A tyrosine on a loop between helices, flanked by two more tyrosines, is the most distinctive residue of this site on the DUF1492 domain-containing protein. The binder is a 63-residue minibinder. Every structure and binding outcome here is computed, and none is measured.

Target sequence: MFYIPPIDEEKTAKKADSILSDYDRLRRLSGYQGRLVANYRYTPEKHVKNAGNYSEDLIEIREEAKAKVLEIENAIDLVEPELGKILEKKYIKHFKNTDIYREYYYSESTFYRFLKKAQIQFAEAFKGGELLCFKNETDRITWN

Starting binder sequence: PLRIGNKVVEPQLFAGEVVMIIRIPDQPPRIVVVDEEALADYFDKEDRRRVIAAGRRFYAENQ

Backbone model:
Amino acid sequence: MFYIPPIDEEKTAKKADSILSDYDRLRRLSGYQGRLVANYRYTPEKHVKNAGNYSEDLIEIREEAKAKVLEIENAIDLVEPELGKILEKKYIKHFKNTDIYREYYYSESTFYRFLKKAQIQFAEAFKGGELLCFKNETDRITWN
Amino acid sequence: PLRIGNKVVEPQLFAGEVVMIIRIPDQPPRIVVVDEEALADYFDKEDRRRVIAAGRRFYAENQ
Repeated sequence: MFYIPPIDEEKTAKKADSILSDYDRLRRLSGYQGRLVANYRYTPEKHVKNAGNYSEDLIEIREEAKAKVLEIENAIDLVEPELGKILEKKYIKHFKNTDIYREYYYSESTFYRFLKKAQIQFAEAFKGGELLCFKNETDRITWN
Repeated sequence: PLRIGNKVVEPQLFAGEVVMIIRIPDQPPRIVVVDEEALADYFDKEDRRRVIAAGRRFYAENQ
């Protein structure tokens, strides 16, 4: 029998919400368009070219931001498709919650249940589970 | 499909769990998770038990 320690779902969902909410800022810091934005938004200046000289610290910051953007996109891809669509609408396309659940015909309570489920699946997929919070911190499991 | 009053309820699998598609005449369909609290907006206690039982049967038959 396989046993997994209890997850603190409220804390985990909040961490996922925080990272997902940073996507646009991280994208801009990296100079990277972002695959999920490129597929949906017309932007006349969507390609940000910065050919000036960078210090080593600035180059490292941009590369770290790009790596985080890629990790966010990869984690969304691993969430169940119906739930991943909710994450894209909310965090990438910036739809209001009411617009999302009206579009998909979810009741309000069903939408928030699925949003929380989506956030937890995202947390499971993001960087090997780094966002997972356990009810007992000694039960922490680290994935590489 | 299950009929309760003017509503038609159809189970469906979504993201690994059972939901009910609730159809009411002249209204868009509504997708509601199969649990007591979520169904309370649509059905009284007795009818909710019927809907939940139908959802459990659907899940068991579609595993």

At the start, binder Ile31 in strand 4 pairs its backbone with that tyrosine, target Tyr105, and with Ser107, while binder Pro28 and Pro29 rest against Tyr105. Binder Val33 lies on target Thr110, Arg113 and Phe114, and binder Phe14 in strand 2 meets target Tyr106 and Phe114. Binder Glu17 forms salt bridges with target Arg113 and Lys117, and binder Asp35 also pairs with Arg113. All swaps are in the binder, and each variant is compared with the parent sequence, the best design so far.

In the p.Ala15Glu/p.Pro28Glu/p.Tyr42Thr variant, the predicted bond with the target is weaker than in the parent sequence. Loop residue Ala15 normally touches target Leu83, Pro28 touches target Tyr105, and Tyr42 in helix 1 grazes target Ser107. The variant cannot be placed reliably, perhaps because charged glutamates suit these largely nonpolar contacts poorly.

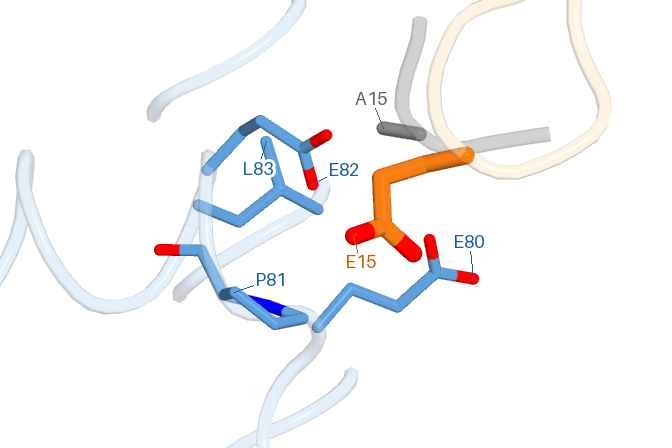
The p.Ala15Glu swap is overlaid on the parent pose near target Glu82 and Leu83, with the old side chain gray, the new one orange and target residues blue. Throughout, dashed lines are the polar contacts of just the one model drawn; some don't hold up in repeat predictions, and the text doesn't count them.

The predicted effect of p.Met20Phe/p.Glu37Leu on affinity is detrimental. Neither Met20 in strand 3 nor Glu37 in helix 1 holds a lasting target contact, and the variant's placement is uncertain, so contacts do not explain the loss.

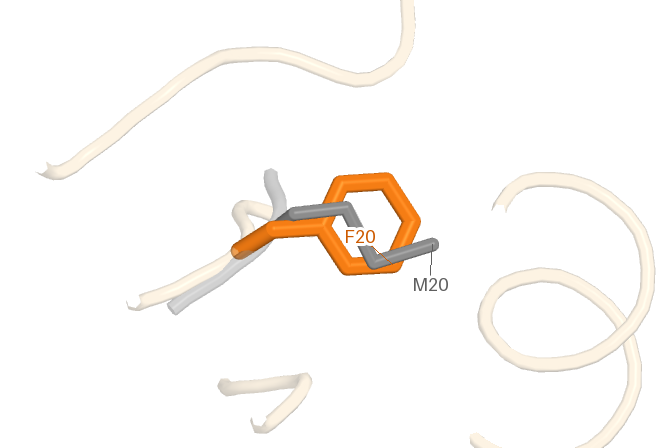
The p.Met20Phe swap is shown with no target residue close enough to draw.

Against the target, the p.Arg30Ala/p.Val32Thr variant is predicted to perform worse than the parent sequence. In strand 4, Arg30 only brushes target Tyr105, and Val32 brushes target Ser107 and Thr110. No dependable pose emerges, and such light contacts offer little explanation.

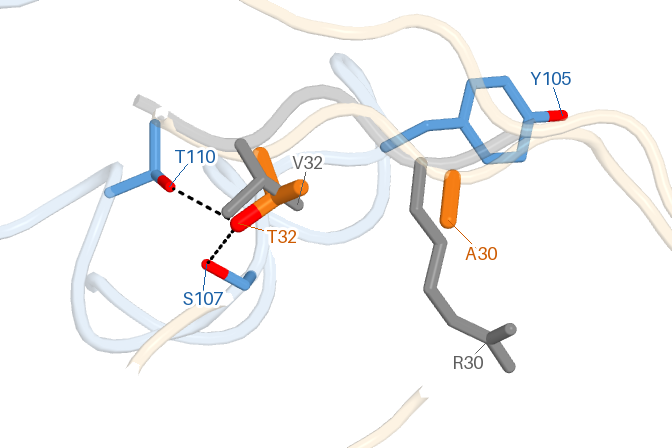
The p.Arg30Ala/p.Val32Thr swaps appear beside target Tyr105, Ser107 and Thr110.

For p.Glu17Gly/p.Glu37Leu, the direction of predicted binding is downward. Glycine removes the carboxylate that links strand 3 to target Arg113 and Lys117, and may also loosen the strand, while Glu37 has no regular partner to lose. The modelled complex is too uncertain to show new contacts.

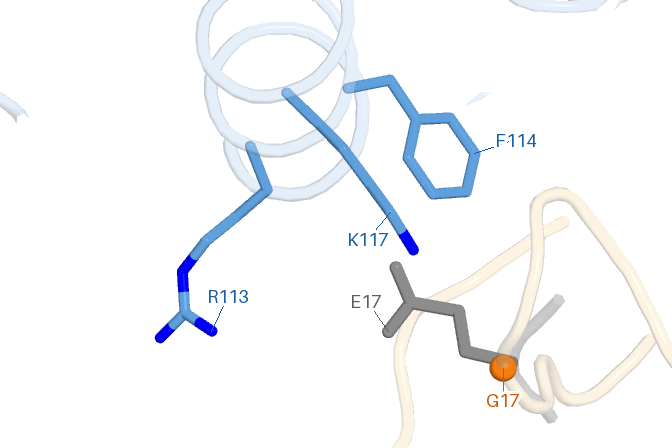
The p.Glu17Gly swap appears with target Arg113, Phe114 and Lys117.

With p.Pro29Arg/p.Ile31Trp/p.Val33Glu introduced, computed affinity for the target falls. Pro29 and Ile31 both lean on target Tyr105 in the parent sequence, and Val33 reaches target Phe114. The variant finds no convincing position, possibly because tryptophan crowds the paired backbones or glutamate brings charge to an aromatic surface.

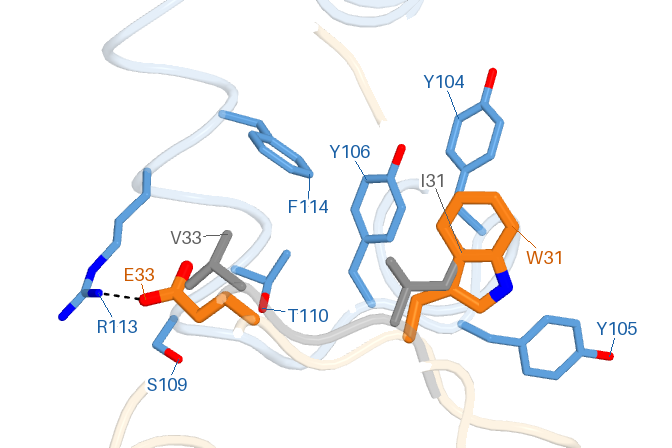
The p.Ile31Trp/p.Val33Glu swaps are shown among target Tyr105, Tyr106, Thr110, Arg113 and Phe114.

Adding p.Val19Leu/p.Val32Tyr is expected to make binding weaker. Val19 in strand 3 skims target Phe114, and Val32 skims target Ser107 and Thr110. The larger replacements may not fit, though there is no trustworthy pose to confirm it.

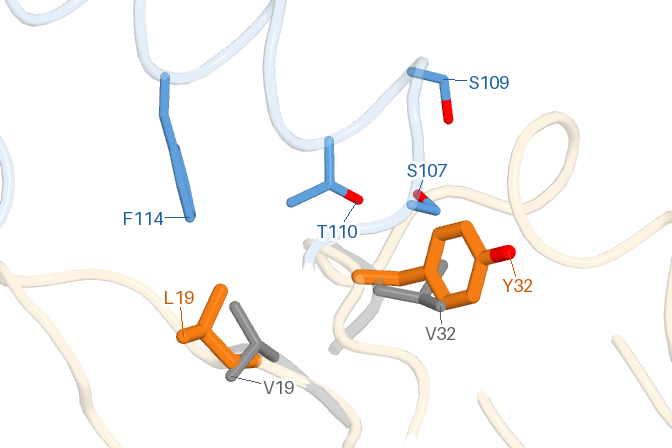
The p.Val19Leu/p.Val32Tyr swaps are overlaid on the parent pose near target Ser107, Thr110 and Phe114.

In the p.Glu17His/p.Arg30His/p.Ile31Val variant, modelled binding is weaker than in the parent sequence. Position 17 loses the charge facing target Arg113 and Lys117, while positions 30 and 31 shorten beside target Tyr105. Either change could matter, and the variant's placement is unresolved.

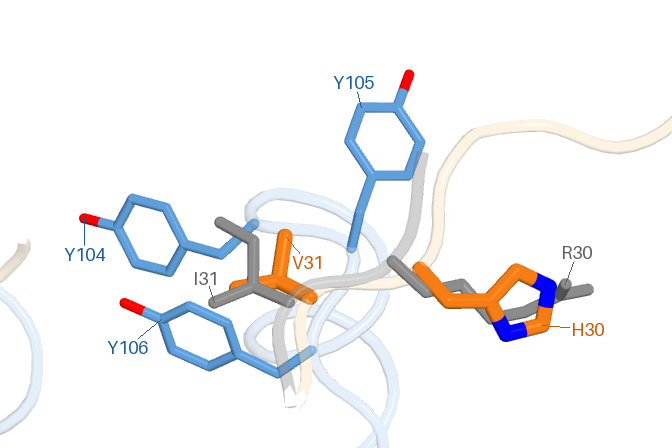
The p.Arg30His/p.Ile31Val swaps appear beside target Tyr104, Tyr105 and Tyr106.

The computed effect of p.Phe14Tyr/p.Pro28Leu/p.Val32His on affinity is detrimental. The swaps add a hydroxyl to the ring against target Tyr106 and Phe114, remove a rigid proline at target Tyr105, and put a polar ring near target Ser107. No clear pose results, and their effects cannot be separated.

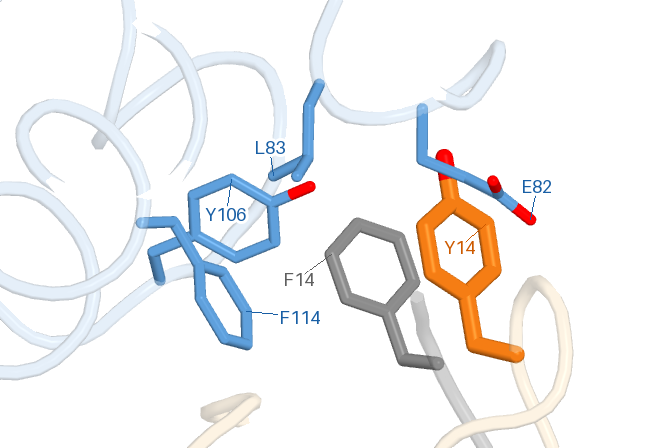
The p.Phe14Tyr swap is overlaid on the parent pose among target Glu82, Leu83, Tyr106 and Phe114.

Against the target, the p.Glu17Ala/p.Pro29Arg/p.Ala38Val variant is expected to perform worse than the parent sequence. Alanine cannot keep the salt bridges to target Arg113 and Lys117, arginine replaces a proline on target Tyr105, and valine enlarges a helix 1 residue near target Ser109. Lost charge pairing plausibly contributes, but the new arrangement is uncertain.

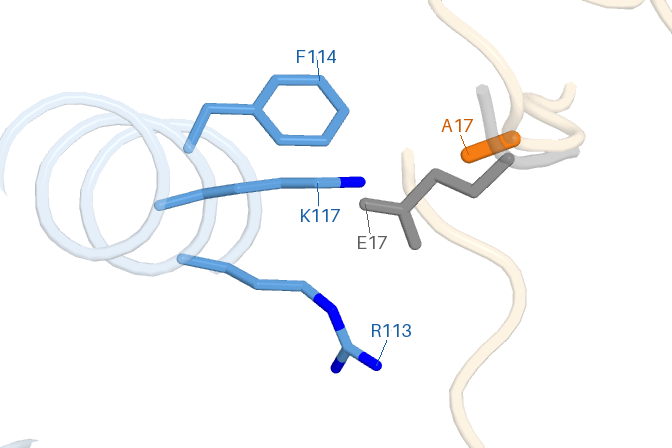
The p.Glu17Ala swap is overlaid on the parent pose with target Arg113, Phe114 and Lys117.

For p.Met20Phe/p.Gln27Asn/p.Glu37Leu, the direction of predicted binding is sharply upward, and this variant becomes the parent sequence. Unlike Glu37, Leu37 lies against target Arg113, presumably along its nonpolar stem. The binder also shifts, so that Val33 takes over from Ile31 the backbone pairing with target Tyr105 and Ser107. Val32 settles on target Ser107, and Phe14 reaches target Leu83. Pro28 and Pro29 leave target Tyr105, and Glu17 gives up target Arg113 but keeps Lys117.

Neither Phe20 nor loop residue Asn27 steadily touches the target. Yet p.Met20Phe/p.Glu37Leu alone lowers predicted affinity, so p.Gln27Asn makes the difference in this background. The contacts do not say why, although an altered loop conformation is one possibility.

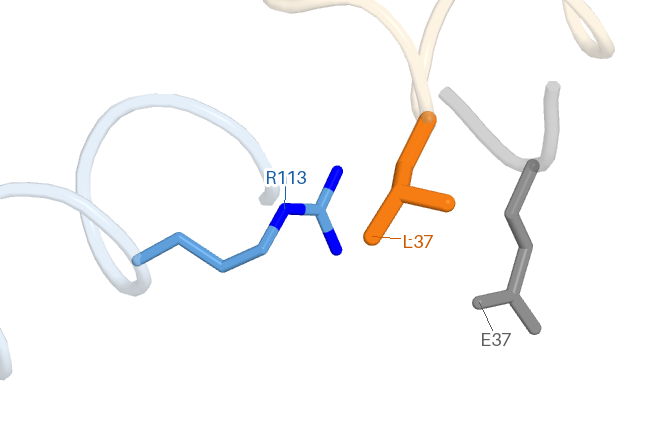
The p.Glu37Leu swap appears beside target Arg113, with the earlier binder overlaid on the variant's pose.

With p.Val32Ile/p.Asp35Gln/p.Ala38Lys introduced, predicted affinity falls steeply. Loop residue Asp35 hydrogen-bonds to target Thr110 and pairs with Arg113 in the parent sequence, with Ala38 close by and Val32 on target Ser107. The variant has no reliable placement, perhaps because removing an acid and adding a base is unfavorable beside an arginine.

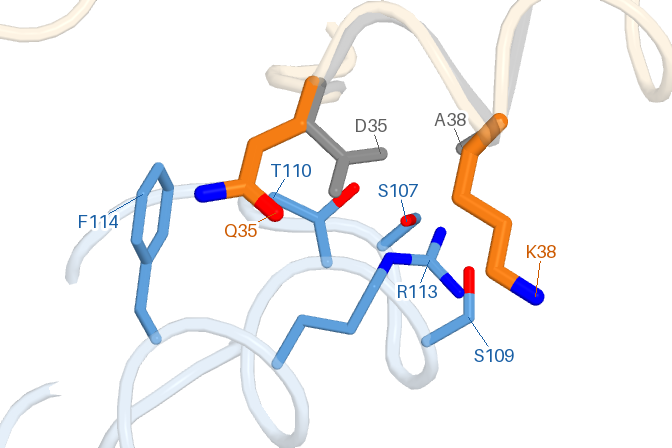
The p.Asp35Gln/p.Ala38Lys swaps are overlaid on the parent pose near target Ser109, Thr110 and Arg113.

Adding p.Phe14Leu/p.Ala15Pro/p.Val33Leu is expected to make binding much weaker. Leucine removes the ring against target Tyr106 and Phe114, proline constrains the loop at target Leu83, and position 33 loses its strand-favoring valine opposite target Tyr105. Any of these might explain why no credible pose appears.

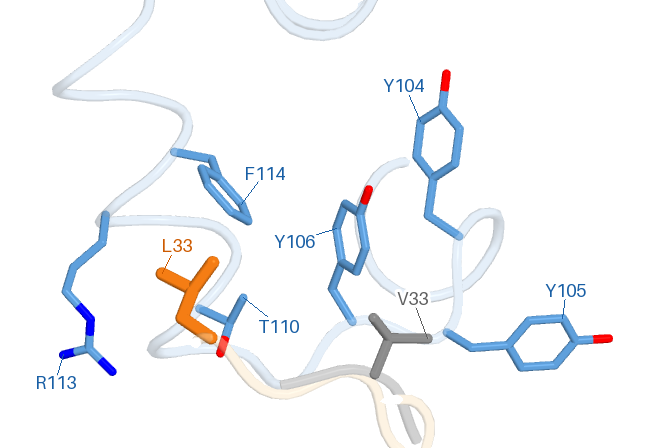
The p.Val33Leu swap is overlaid on the parent pose near target Tyr105, Tyr106, Thr110 and Phe114.

In the p.Ile31Ala/p.Asp35Gly/p.Leu37Met variant, the predicted bond with the target is far weaker than in the parent sequence. Ile31 only grazes target Tyr105, whereas Asp35 holds target Thr110 and, with Leu37, Arg113. Losing the aspartate is a plausible cause, but it is not isolated and the new contacts are unresolved.

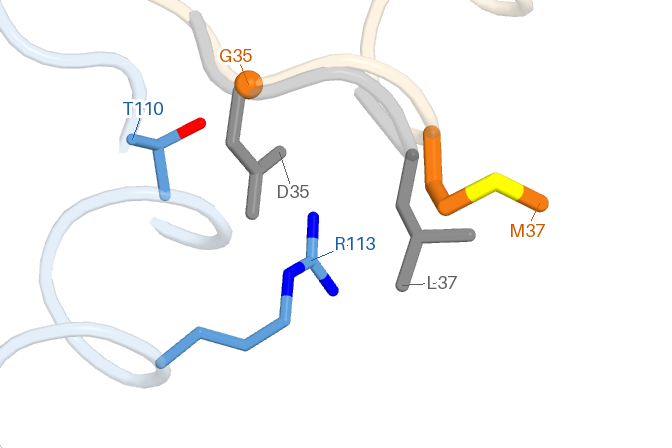
The p.Asp35Gly/p.Leu37Met swaps are overlaid on the parent pose beside target Thr110 and Arg113.

The expected effect of p.Phe14Leu/p.Asp35Asn on affinity is strongly detrimental. Leucine stays nonpolar but offers no ring to target Tyr106 and Phe114, and asparagine keeps aspartate's shape but offers no charge to target Arg113. The binder finds no definite position, suggesting that the ring, the charge or both matter.

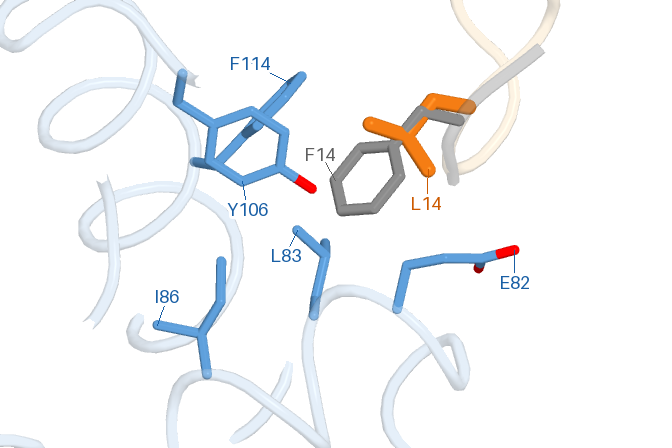
The p.Phe14Leu swap appears among target Glu82, Leu83, Ile86, Tyr106 and Phe114.

Against the target, the p.Phe14Tyr/p.Glu17Asn/p.Val34Ile variant is predicted to perform worse than the parent sequence. Tyr14 gains a hydrogen bond to target Tyr106 but loses touch with Leu83. Asn17 only skims target Lys117, without the salt bridge, and Ile34 in strand 4 remains as marginal as valine near target Ser107 and Thr110. The new hydrogen bond apparently does not repay the losses.

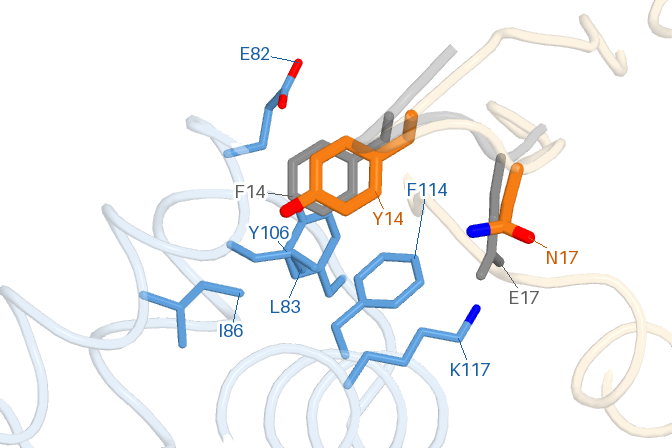
The p.Phe14Tyr/p.Glu17Asn swaps appear with target Leu83, Tyr106, Phe114 and Lys117.

For p.Val33Ile/p.Val34Asn/p.Asp41Glu, the direction of computed binding is steeply downward. Val33 sits against target Tyr105 and Tyr106, whereas Val34 and helix 1 residue Asp41 hardly reach the target. Extra bulk at 33 or a poorer strand former at 34 could upset the backbone pairing, though no dependable pose shows this.

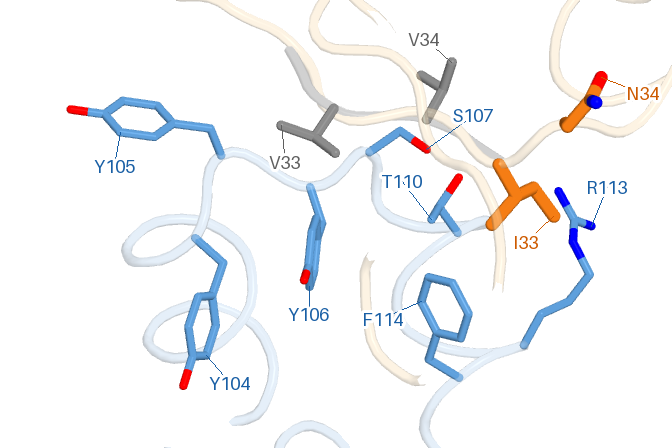
The p.Val33Ile/p.Val34Asn swaps are overlaid on the parent pose near target Tyr105, Tyr106, Ser107 and Thr110.

With p.Ile21Arg/p.Asp44Ser introduced, predicted affinity rises, and both swaps join the parent sequence. Neither position 21 in strand 3 nor loop position 44 keeps a target contact, before or after. Elsewhere, Phe14 trades target Leu83 for Ile86, the Ala15 backbone hydrogen-bonds to target Glu82, and Ile31 closes onto target Tyr105. The benefit seems indirect and cannot be assigned to either swap.

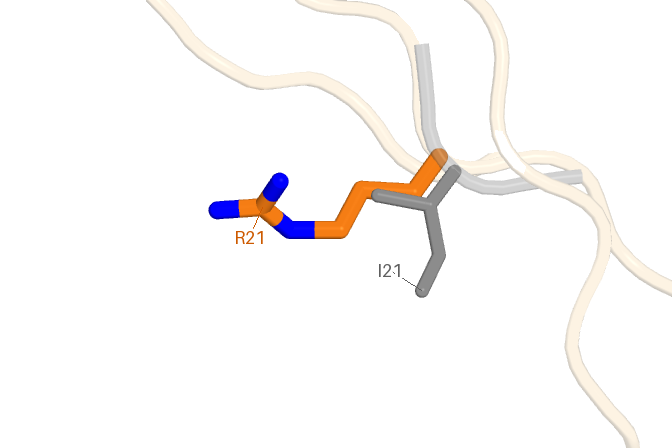
The p.Ile21Arg swap is shown with no target residue near enough to include.

Adding p.Ala15Phe/p.Val34Tyr/p.Ala38Arg is expected to make binding much weaker. Ala15 fits against target Glu82 and Leu83, Val34 borders target Thr110, and Ala38 borders target Arg113. The variant cannot be positioned with confidence, possibly because larger side chains crowd these margins or the arginines repel.

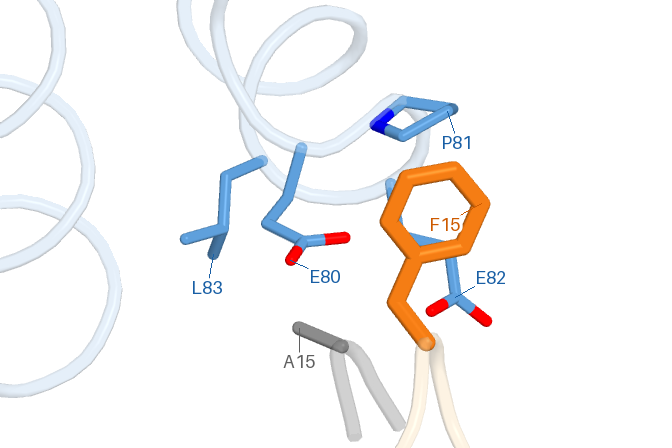
The p.Ala15Phe swap is overlaid on the parent pose near target Glu80, Pro81, Glu82 and Leu83.

The best design overall carries p.Met20Phe/p.Ile21Arg/p.Gln27Asn/p.Glu37Leu/p.Asp44Ser. It is predicted to bind far better than the starting binder, and its interface is modelled with confidence.

Final binder sequence: PLRIGNKVVEPQLFAGEVVFRIRIPDNPPRIVVVDELALADYFSKEDRRRVIAAGRRFYAENQ

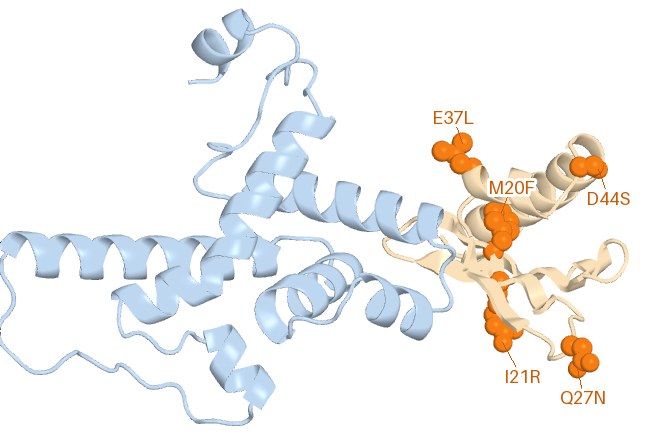
The whole final complex shows the target in pale blue and the binder in pale orange, with side chains that differ from the start as orange spheres.

The predictions favor a binder strand that pairs with the backbone of target Tyr105 and Ser107, using valine at 33 with Ile31 and Val32 alongside. They favor phenylalanine at binder position 14 against target Ile86, Tyr106 and Phe114, with a small Ala15 by target Leu83 and Val19 on target Phe114. The target's basic helix appears best served by binder acids, Glu17 for Lys117 and Asp35 for Thr110 and Arg113, with nonpolar Leu37 along that arginine. Away from the interface, binder Asn27 is worth keeping with Phe20 and Leu37, as is the Arg21 and Ser44 pair.

The predictions disfavor variants that neutralize either acid, put leucine or tyrosine at binder position 14, or enlarge positions 15, 32, 33 and 38. Each of these cautions is an inference from swaps made in combination.